# Tuning a nanobody against holo-ACP synthase

The target is holo-[acyl-carrier-protein] synthase from Lactobacillales, the enzyme that attaches a phosphopantetheine arm to acyl carrier protein. The site is largely helical, with a hydrophobic patch bordered by charged residues and a glycine-rich loop.

Target sequence: MILGHGVDVQSITAVAKVVERQARFPATILTTAEMALYDRKRGKHQNEFLTGRFSAKEAFSKAIGTGMSQGLGWHDLEIVTGESGEPVFVKYPNQEEIRVHVSISHSADTVFTSVILEREDER

Starting nanobody: QVQLVESGGGSVQAGGSLRLSCAASGNTDSILAMGWFRQGPGKEREGVASIRLINDRTYYTDSVKGRFTISQDNAKNTIYLQMNSLKPEDTAMYFCAGADDLSMFPLKPSKMDYWGRGTQVTVSS

Co-folded model of the target and the binder:
Amino acid sequence: MILGHGVDVQSITAVAKVVERQARFPATILTTAEMALYDRKRGKHQNEFLTGRFSAKEAFSKAIGTGMSQGLGWHDLEIVTGESGEPVFVKYPNQEEIRVHVSISHSADTVFTSVILEREDER
Amino acid sequence: QVQLVESGGGSVQAGGSLRLSCAASGNTDSILAMGWFRQGPGKEREGVASIRLINDRTYYTDSVKGRFTISQDNAKNTIYLQMNSLKPEDTAMYFCAGADDLSMFPLKPSKMDYWGRGTQVTVSS
């Protein structure tokens, strides 16, 4: 059963400008583990990574809804790179009840993200 | 030193409209979100609407969805709240607020770093 669906579209340039004004912005969004991956990237790849994670967490907050998201913080969500290079949520609320699917795409200056929340099948 | 100055409050009959403005001045480059909060008689301050300055994403409390619209003018460092179809329960002191950090749900007063002095909105039945 699909419990929620959220999408987000975000400019990479807009996020890069925020980082220029506030050096702490990446740490506000990214967990310690995500920051380690971010710090290994250079130039435009850093901006793409940060924009992708920011946008995916925005899409998650839309999918879960305002009632559930009121206590949610940026560091309550964590996304890693899976074996095939795909983004995978590994930290999020209600993991016993919810499975999270995420897709992140980009073209030129735009990142698009989609998050689907599915009821976890108990087995 | 950030200052937030609200304007546009006043009295209106139910069903009427008002437009609030909030001008930000001082060291505003650090502000990532702004919003409107309100406090009615005997009630706690609550979030009404907020906007992320980076991408114009807006958030509304359920009781104002479809009636209120938040917007920004980046050239003037100003946000607005267009309030339509006003009800007596909208009567409150309305405060402008700003935040240097983004929260995922930016309608909590405890997450705001800067506050205006407020402007009164009174809606008579």

Every structure and outcome here comes from computation, with no laboratory measurement behind it. Each round mutates the incumbent, the best design so far, and is judged against it. Residues are numbered sequentially along each chain, without an antibody numbering scheme.

## CDR3 and the glycine-rich loop

Round 1 changes the nanobody's Met104 to Leu and Phe105 to Asn. In CDR3, Met104 nestles among the target's Lys57, Ser61, Leu72, Gly73, Trp74 and Leu77, while Phe105 rests on Thr66 and Ser69. The pair is predicted to bind more weakly. Leu104 keeps the same partners, and Asn105 shifts to Ser69 and Gln70. Lost nonpolar surface at 105 or a poorer fit at 104 could be responsible.

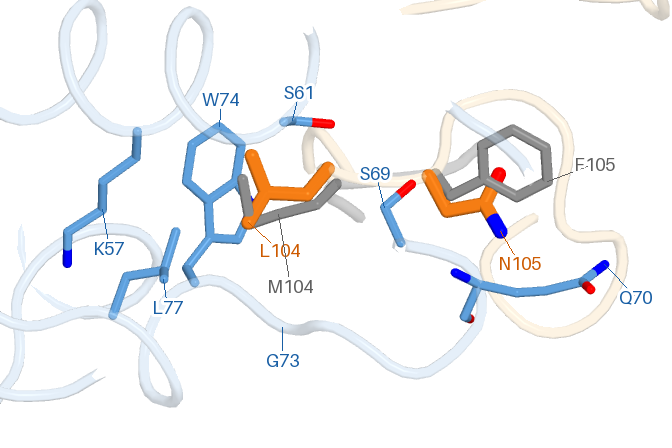
Met104 to Leu and Phe105 to Asn near target Lys57, Ser69 and Trp74, with old side chains gray, new ones orange and target residues blue. The close-ups each come from a single predicted structure, whose polar contacts are dashed; the discussion ignores those that don't recur across predictions.

## CDR2 and the helical face

Round 2 tries Arg52 to Tyr and Ser103 to Val. Arg52, in CDR2, lies against the target's Trp74 and forms a salt bridge with Glu58; Ser103 only grazes Trp74. Predicted binding is weaker. Tyr52 keeps both neighbors without the charge pairing, and Val103 stays peripheral. Nearby, the nanobody's Leu32 loses target Val18, so the new side chains may disturb how the loops sit.

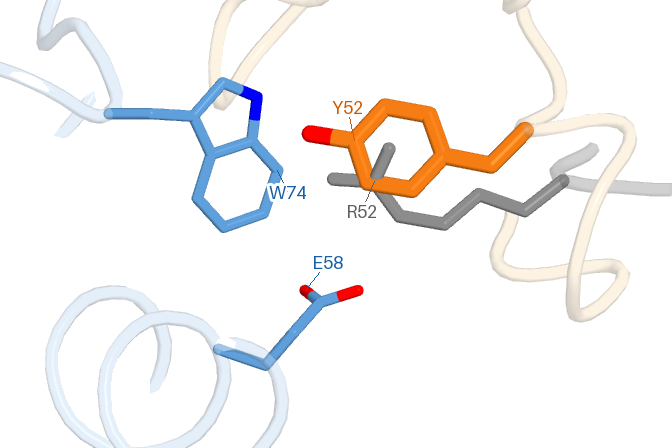
Arg52 to Tyr beside target Glu58 and Trp74.

Round 3 makes a single mutation, Ile54 to Phe, where the isoleucine touches the target's Ala14, Val15 and Val18. This design is predicted to bind more tightly and becomes the incumbent. The ring keeps Val18 and reaches the target's own Phe54, while the nanobody's Arg57 gains a salt bridge to Asp8. An aromatic side chain probably fills this hydrophobic patch better.

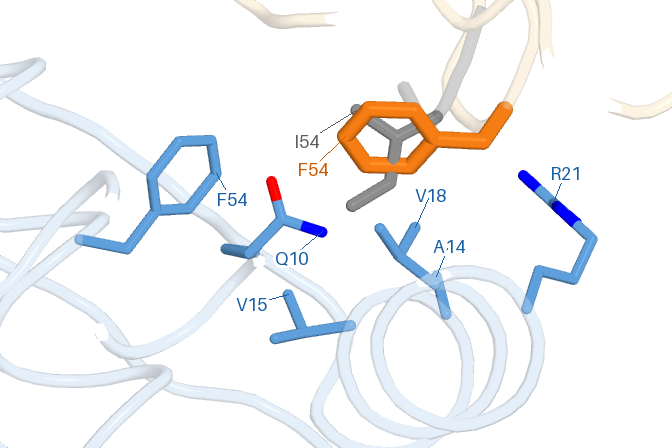
Ile54 to Phe among target Ala14, Val15, Val18 and Phe54.

Round 4 combines Asn55 to Val with Asp101 to Tyr. Asn55 hydrogen-bonds to target Gln10, and Asp101 pairs with Arg24. Much weaker binding is predicted. Val55 leans on Gln10 and Ala14, Tyr101 merely brushes Thr28, and the two Phe54 rings part. Giving up polar partners may contribute, as may the disturbed ring packing.

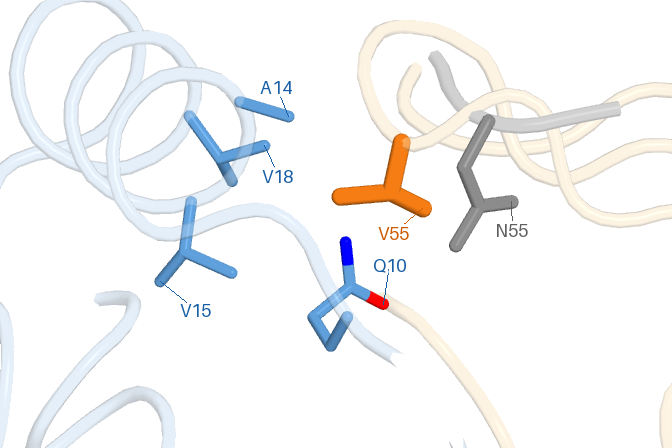
Asn55 to Val near target Gln10 and Ala14.

In round 5, the nanobody's Phe54 goes to Gln and Asp101 to Met, changing the contacts with target Val18 and Phe54 and with Arg24, respectively. The result is predicted to bind far more weakly. No reliable binding arrangement emerges, so there are no contacts to interpret, though a polar amide seems a poor match for a greasy patch.

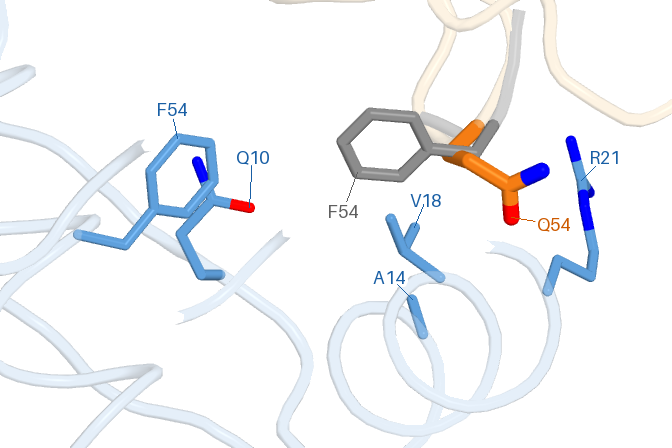
Nanobody Phe54 to Gln near target Val18 and Phe54.

Round 6 pairs Arg52 to Ser with Phe54 to Ile, altering both the bridge to target Glu58 and the ring in the hydrophobic patch. Predicted binding is about the same, and the incumbent stays. Ser52 makes no consistent contact, while Ile54 touches target Val18, Phe25 and Phe54. Since isoleucine trailed phenylalanine in round 3, a smaller residue at 52 may be compensating.

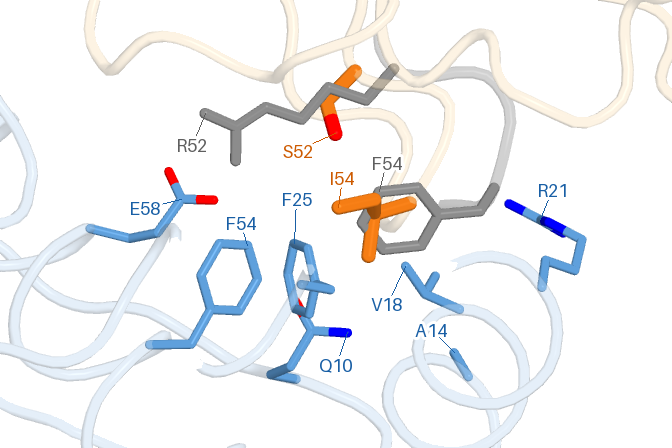
Arg52 to Ser and Phe54 to Ile near target Val18, Phe25, Phe54 and Glu58.

## CDR1 and the edges of the site

Round 7 changes Ser30 to Ile, a CDR1 position whose backbone hydrogen-bonds to target Gln22. The design is predicted to bind about as tightly as the incumbent and is not kept. Ile30 makes the same bond, which plausibly depends little on the side chain.

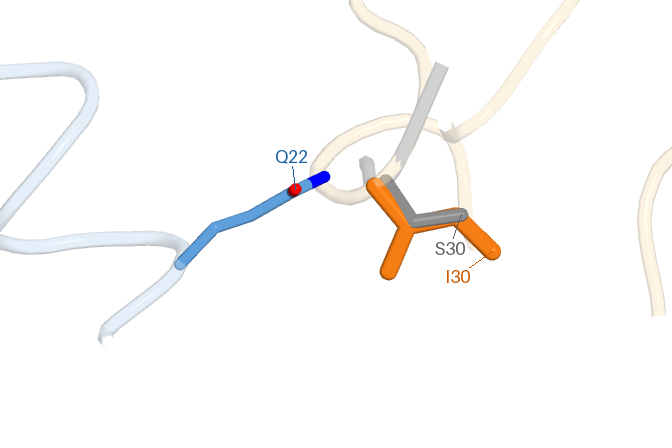
Ser30 to Ile beside target Gln22.

Round 8 brings Asp101 to Glu and Phe105 to Ile. Asp101 pairs with target Arg24, and Phe105 now lies on Ser69 and Leu72. Tighter binding is predicted, and both mutations carry forward. Glu101 keeps the salt bridge and also packs against Arg24, while Ile105 follows Ser69, Gln70 and Gly71. The longer acid, a snugger fit to the loop, or both could explain the gain.

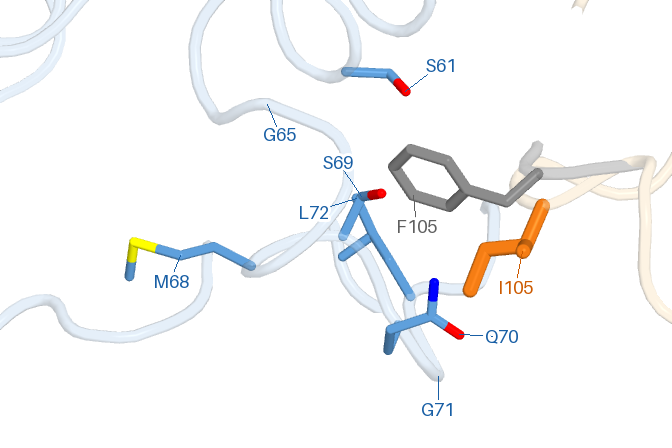
Phe105 to Ile along target Ser69, Gln70, Gly71 and Leu72.

## The hydrophobic center and its neighbors

Round 9 tests the nanobody's Phe54 to Leu and Leu102 to Met. Phe54 sits on target Val18 and Phe54; Leu102 touches target Phe25, Phe54 and Trp74, with a backbone hydrogen bond to the last. This pair is predicted to bind much more weakly. Leu54 spreads onto Gln10, Ala14 and Val15, and Met102 keeps its predecessor's partners. Elsewhere, the Tyr59 bond to target Glu58 and the Glu101 bridge disappear. Shape may matter here as much as hydrophobicity.

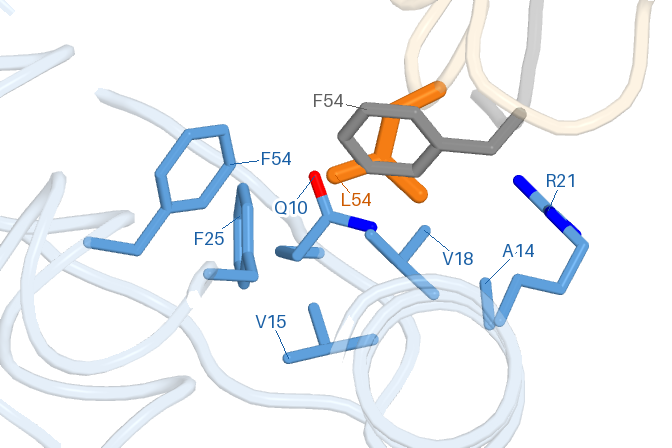
Nanobody Phe54 to Leu among target Ala14, Val15, Val18 and Phe54.

Round 10 takes Glu101 to Leu and Ile105 to Leu, at the contacts with target Arg24 and with Ser69 through Gly71. Predicted binding weakens. Leu101 still touches Arg24 but cannot complement its charge, and Leu105 loses Gln70. Either change could account for the drop.

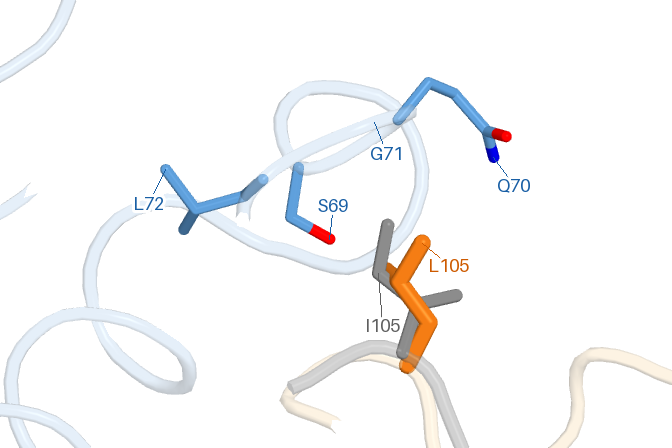
Ile105 to Leu beside target Ser69, Gln70 and Gly71.

Round 11 changes Met104 to Gly and Ile105 to Thr. Met104 occupies the pocket around target Leu72, Trp74 and Leu77, and Ile105 lines the adjoining loop. The variant is predicted to bind far more weakly, and its position on the target is uncertain. Glycine would presumably empty the pocket and loosen CDR3, though threonine may also contribute.

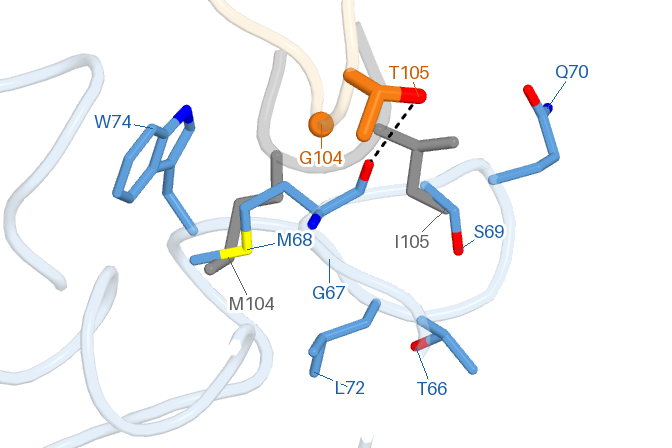
Met104 to Gly and Ile105 to Thr near target Ser69, Gln70, Leu72 and Trp74.

Round 12 introduces Leu32 to Ile and Ser103 to Lys. Leu32, in CDR1, spans the target's Val18, Gln22 and Phe25, whereas Ser103 skims Trp74. Binding is predicted to be weaker. Ile32 retains only Phe25, Lys103 stays marginal, and Glu101 loses its salt bridge. Branching closer to the backbone may shorten the reach of position 32.

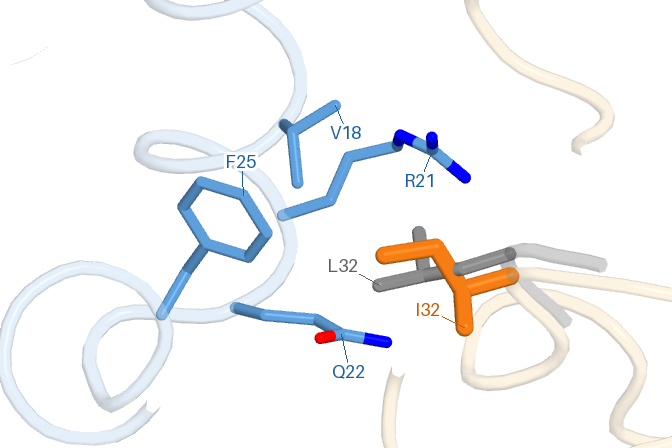
Leu32 to Ile near target Val18, Gln22 and Phe25.

Round 13 changes the nanobody's Phe54 to Asp and Leu102 to Phe, both of which touch the target's Phe54. The prediction is for much weaker binding, with no trustworthy placement. Burying a charge at 54 would be costly, and a ring at 102 might crowd its aromatic neighbors, but the two effects cannot be separated.

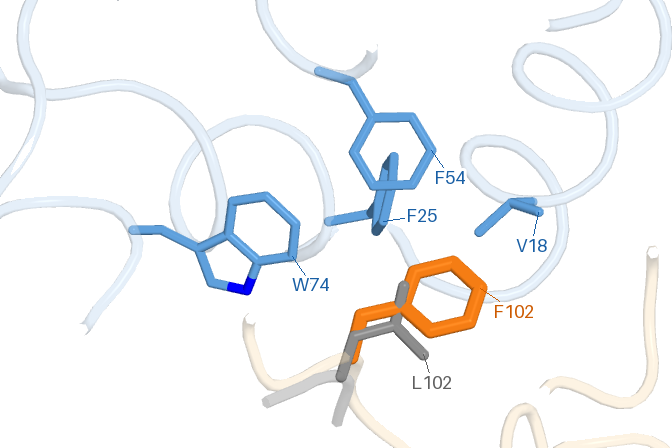
Leu102 to Phe among target Phe25, Phe54 and Trp74.

## Across CDR2 and CDR3

Round 14 swaps Asp100 to Leu, where the backbone hydrogen-bonds to target Gln22. Predicted binding is essentially unchanged, so Asp100 stays. Leu100 preserves the bond, suggesting that this contact does not need an acid.

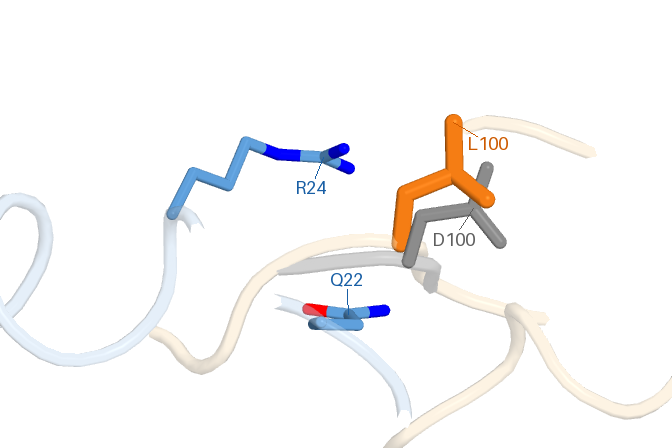
Asp100 to Leu near target Gln22 and Arg24.

Round 15 combines the nanobody's Phe54 to Gln, at the Val18 patch, with Met104 to Leu, in the pocket beside target Trp74. The design is predicted to bind far more weakly and finds no dependable orientation. Round 5 shared both Gln54 and this result, making glutamine the likelier culprit, although Leu104 also appeared in a weaker design.

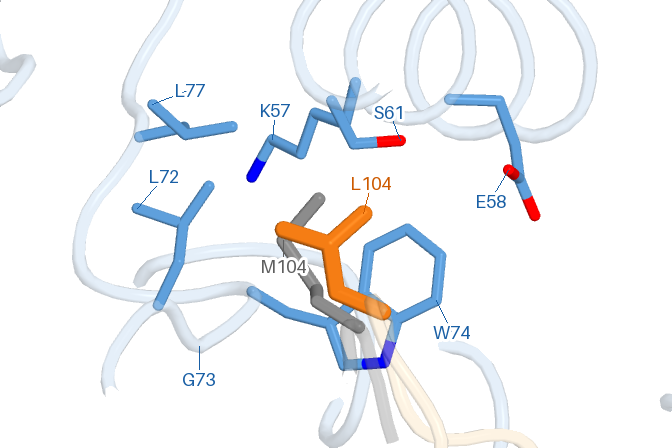
Met104 to Leu among target Lys57, Leu72, Trp74 and Leu77.

Round 16 tries the nanobody's Phe54 to Val and Lys108 to Tyr. The ring rests on target Val18 and Phe54, while Lys108 lightly touches Gln70 and Gly71. Predicted binding falls sharply. Val54 keeps both partners and adds Ala14; Tyr108 settles on Gln70 as Ile105 loses Gln70 and Gly71. Valine may underfill the patch, and tyrosine may displace Ile105.

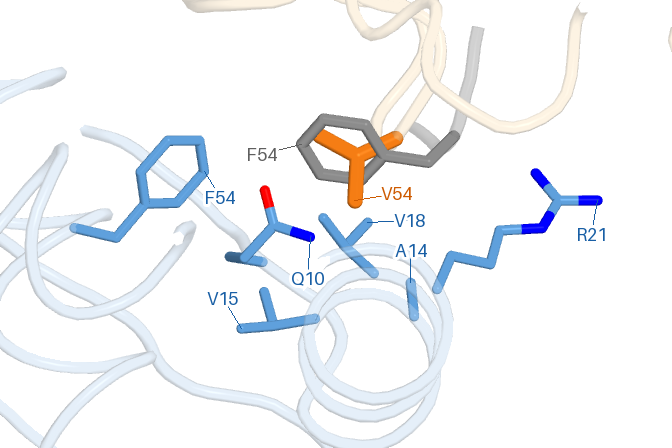
Nanobody Phe54 to Val near target Ala14, Val18 and Phe54.

Round 17 makes Arg52 to Val and Asp100 to Glu. Arg52 pairs with target Glu58 and touches Trp74, and Asp100 has its backbone bond to Gln22. The pair is predicted to bind more tightly and becomes the incumbent. Val52 has no persistent contact, and Glu100 keeps the backbone bond. Glu101 trades its Arg24 bridge for packing on Thr28, and Ile105 loses Ser69 and Gln70. These contacts do not explain the gain, though round 6 also hinted that a small residue suits 52.

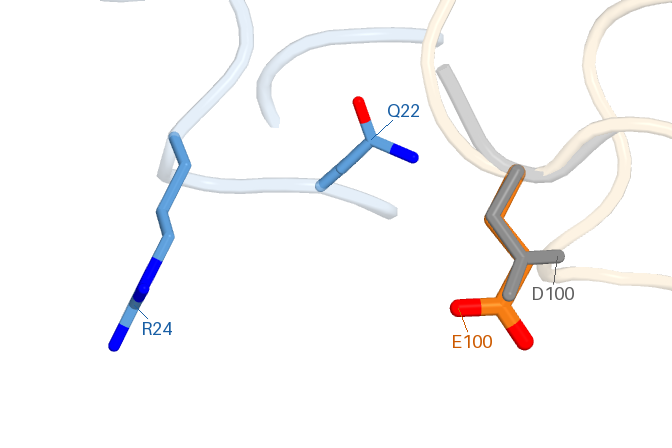
Asp100 to Glu near target Gln22 and Arg24.

## The resulting complex

The round 17 design is the best overall, carrying Arg52 to Val, Ile54 to Phe, Asp100 to Glu, Asp101 to Glu and Phe105 to Ile. It is predicted to bind far more tightly than the starting nanobody, with a confidently modelled interface.

Final nanobody: QVQLVESGGGSVQAGGSLRLSCAASGNTDSILAMGWFRQGPGKEREGVASIVLFNDRTYYTDSVKGRFTISQDNAKNTIYLQMNSLKPEDTAMYFCAGAEELSMIPLKPSKMDYWGRGTQVTVSS

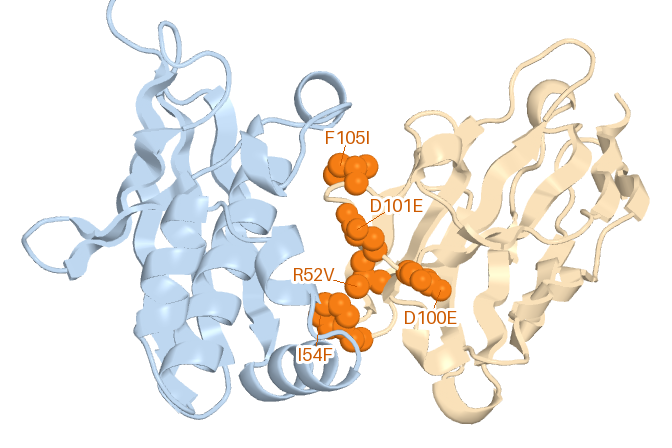
The final complex, with the target pale blue, the nanobody pale orange and side chains that differ from the start as orange spheres.

## What this target wants

The predictions favor a hydrophobic center: Phe54 against the target's Val18 and Phe54, Leu32 across Val18, Gln22 and Phe25, Leu102 against Phe54 and Trp74, and Met104 in the pocket by Leu72, Trp74 and Leu77. Among these, only phenylalanine at 54 was shown to help on its own.

Around that center, the favored design keeps polar side chains: Asn55 bonding to target Gln10, Arg57 pairing with Asp8, and Tyr59 bonding to Glu58. It also has a small residue at 52, glutamate at 101 and isoleucine at 105, although each arrived with another mutation. Salt bridges from 52 and 101 appear dispensable, and positions 30 and 100, which bond through the backbone, tolerate a hydrophobic swap.

The predictions argue most strongly against polar or charged residues at 54 and against stripping the side chain from 104. Leucine or valine at 54, nonacidic residues at 101, polar ones at 105 and larger ones at 103 also appear only in weaker designs, though always as part of a pair.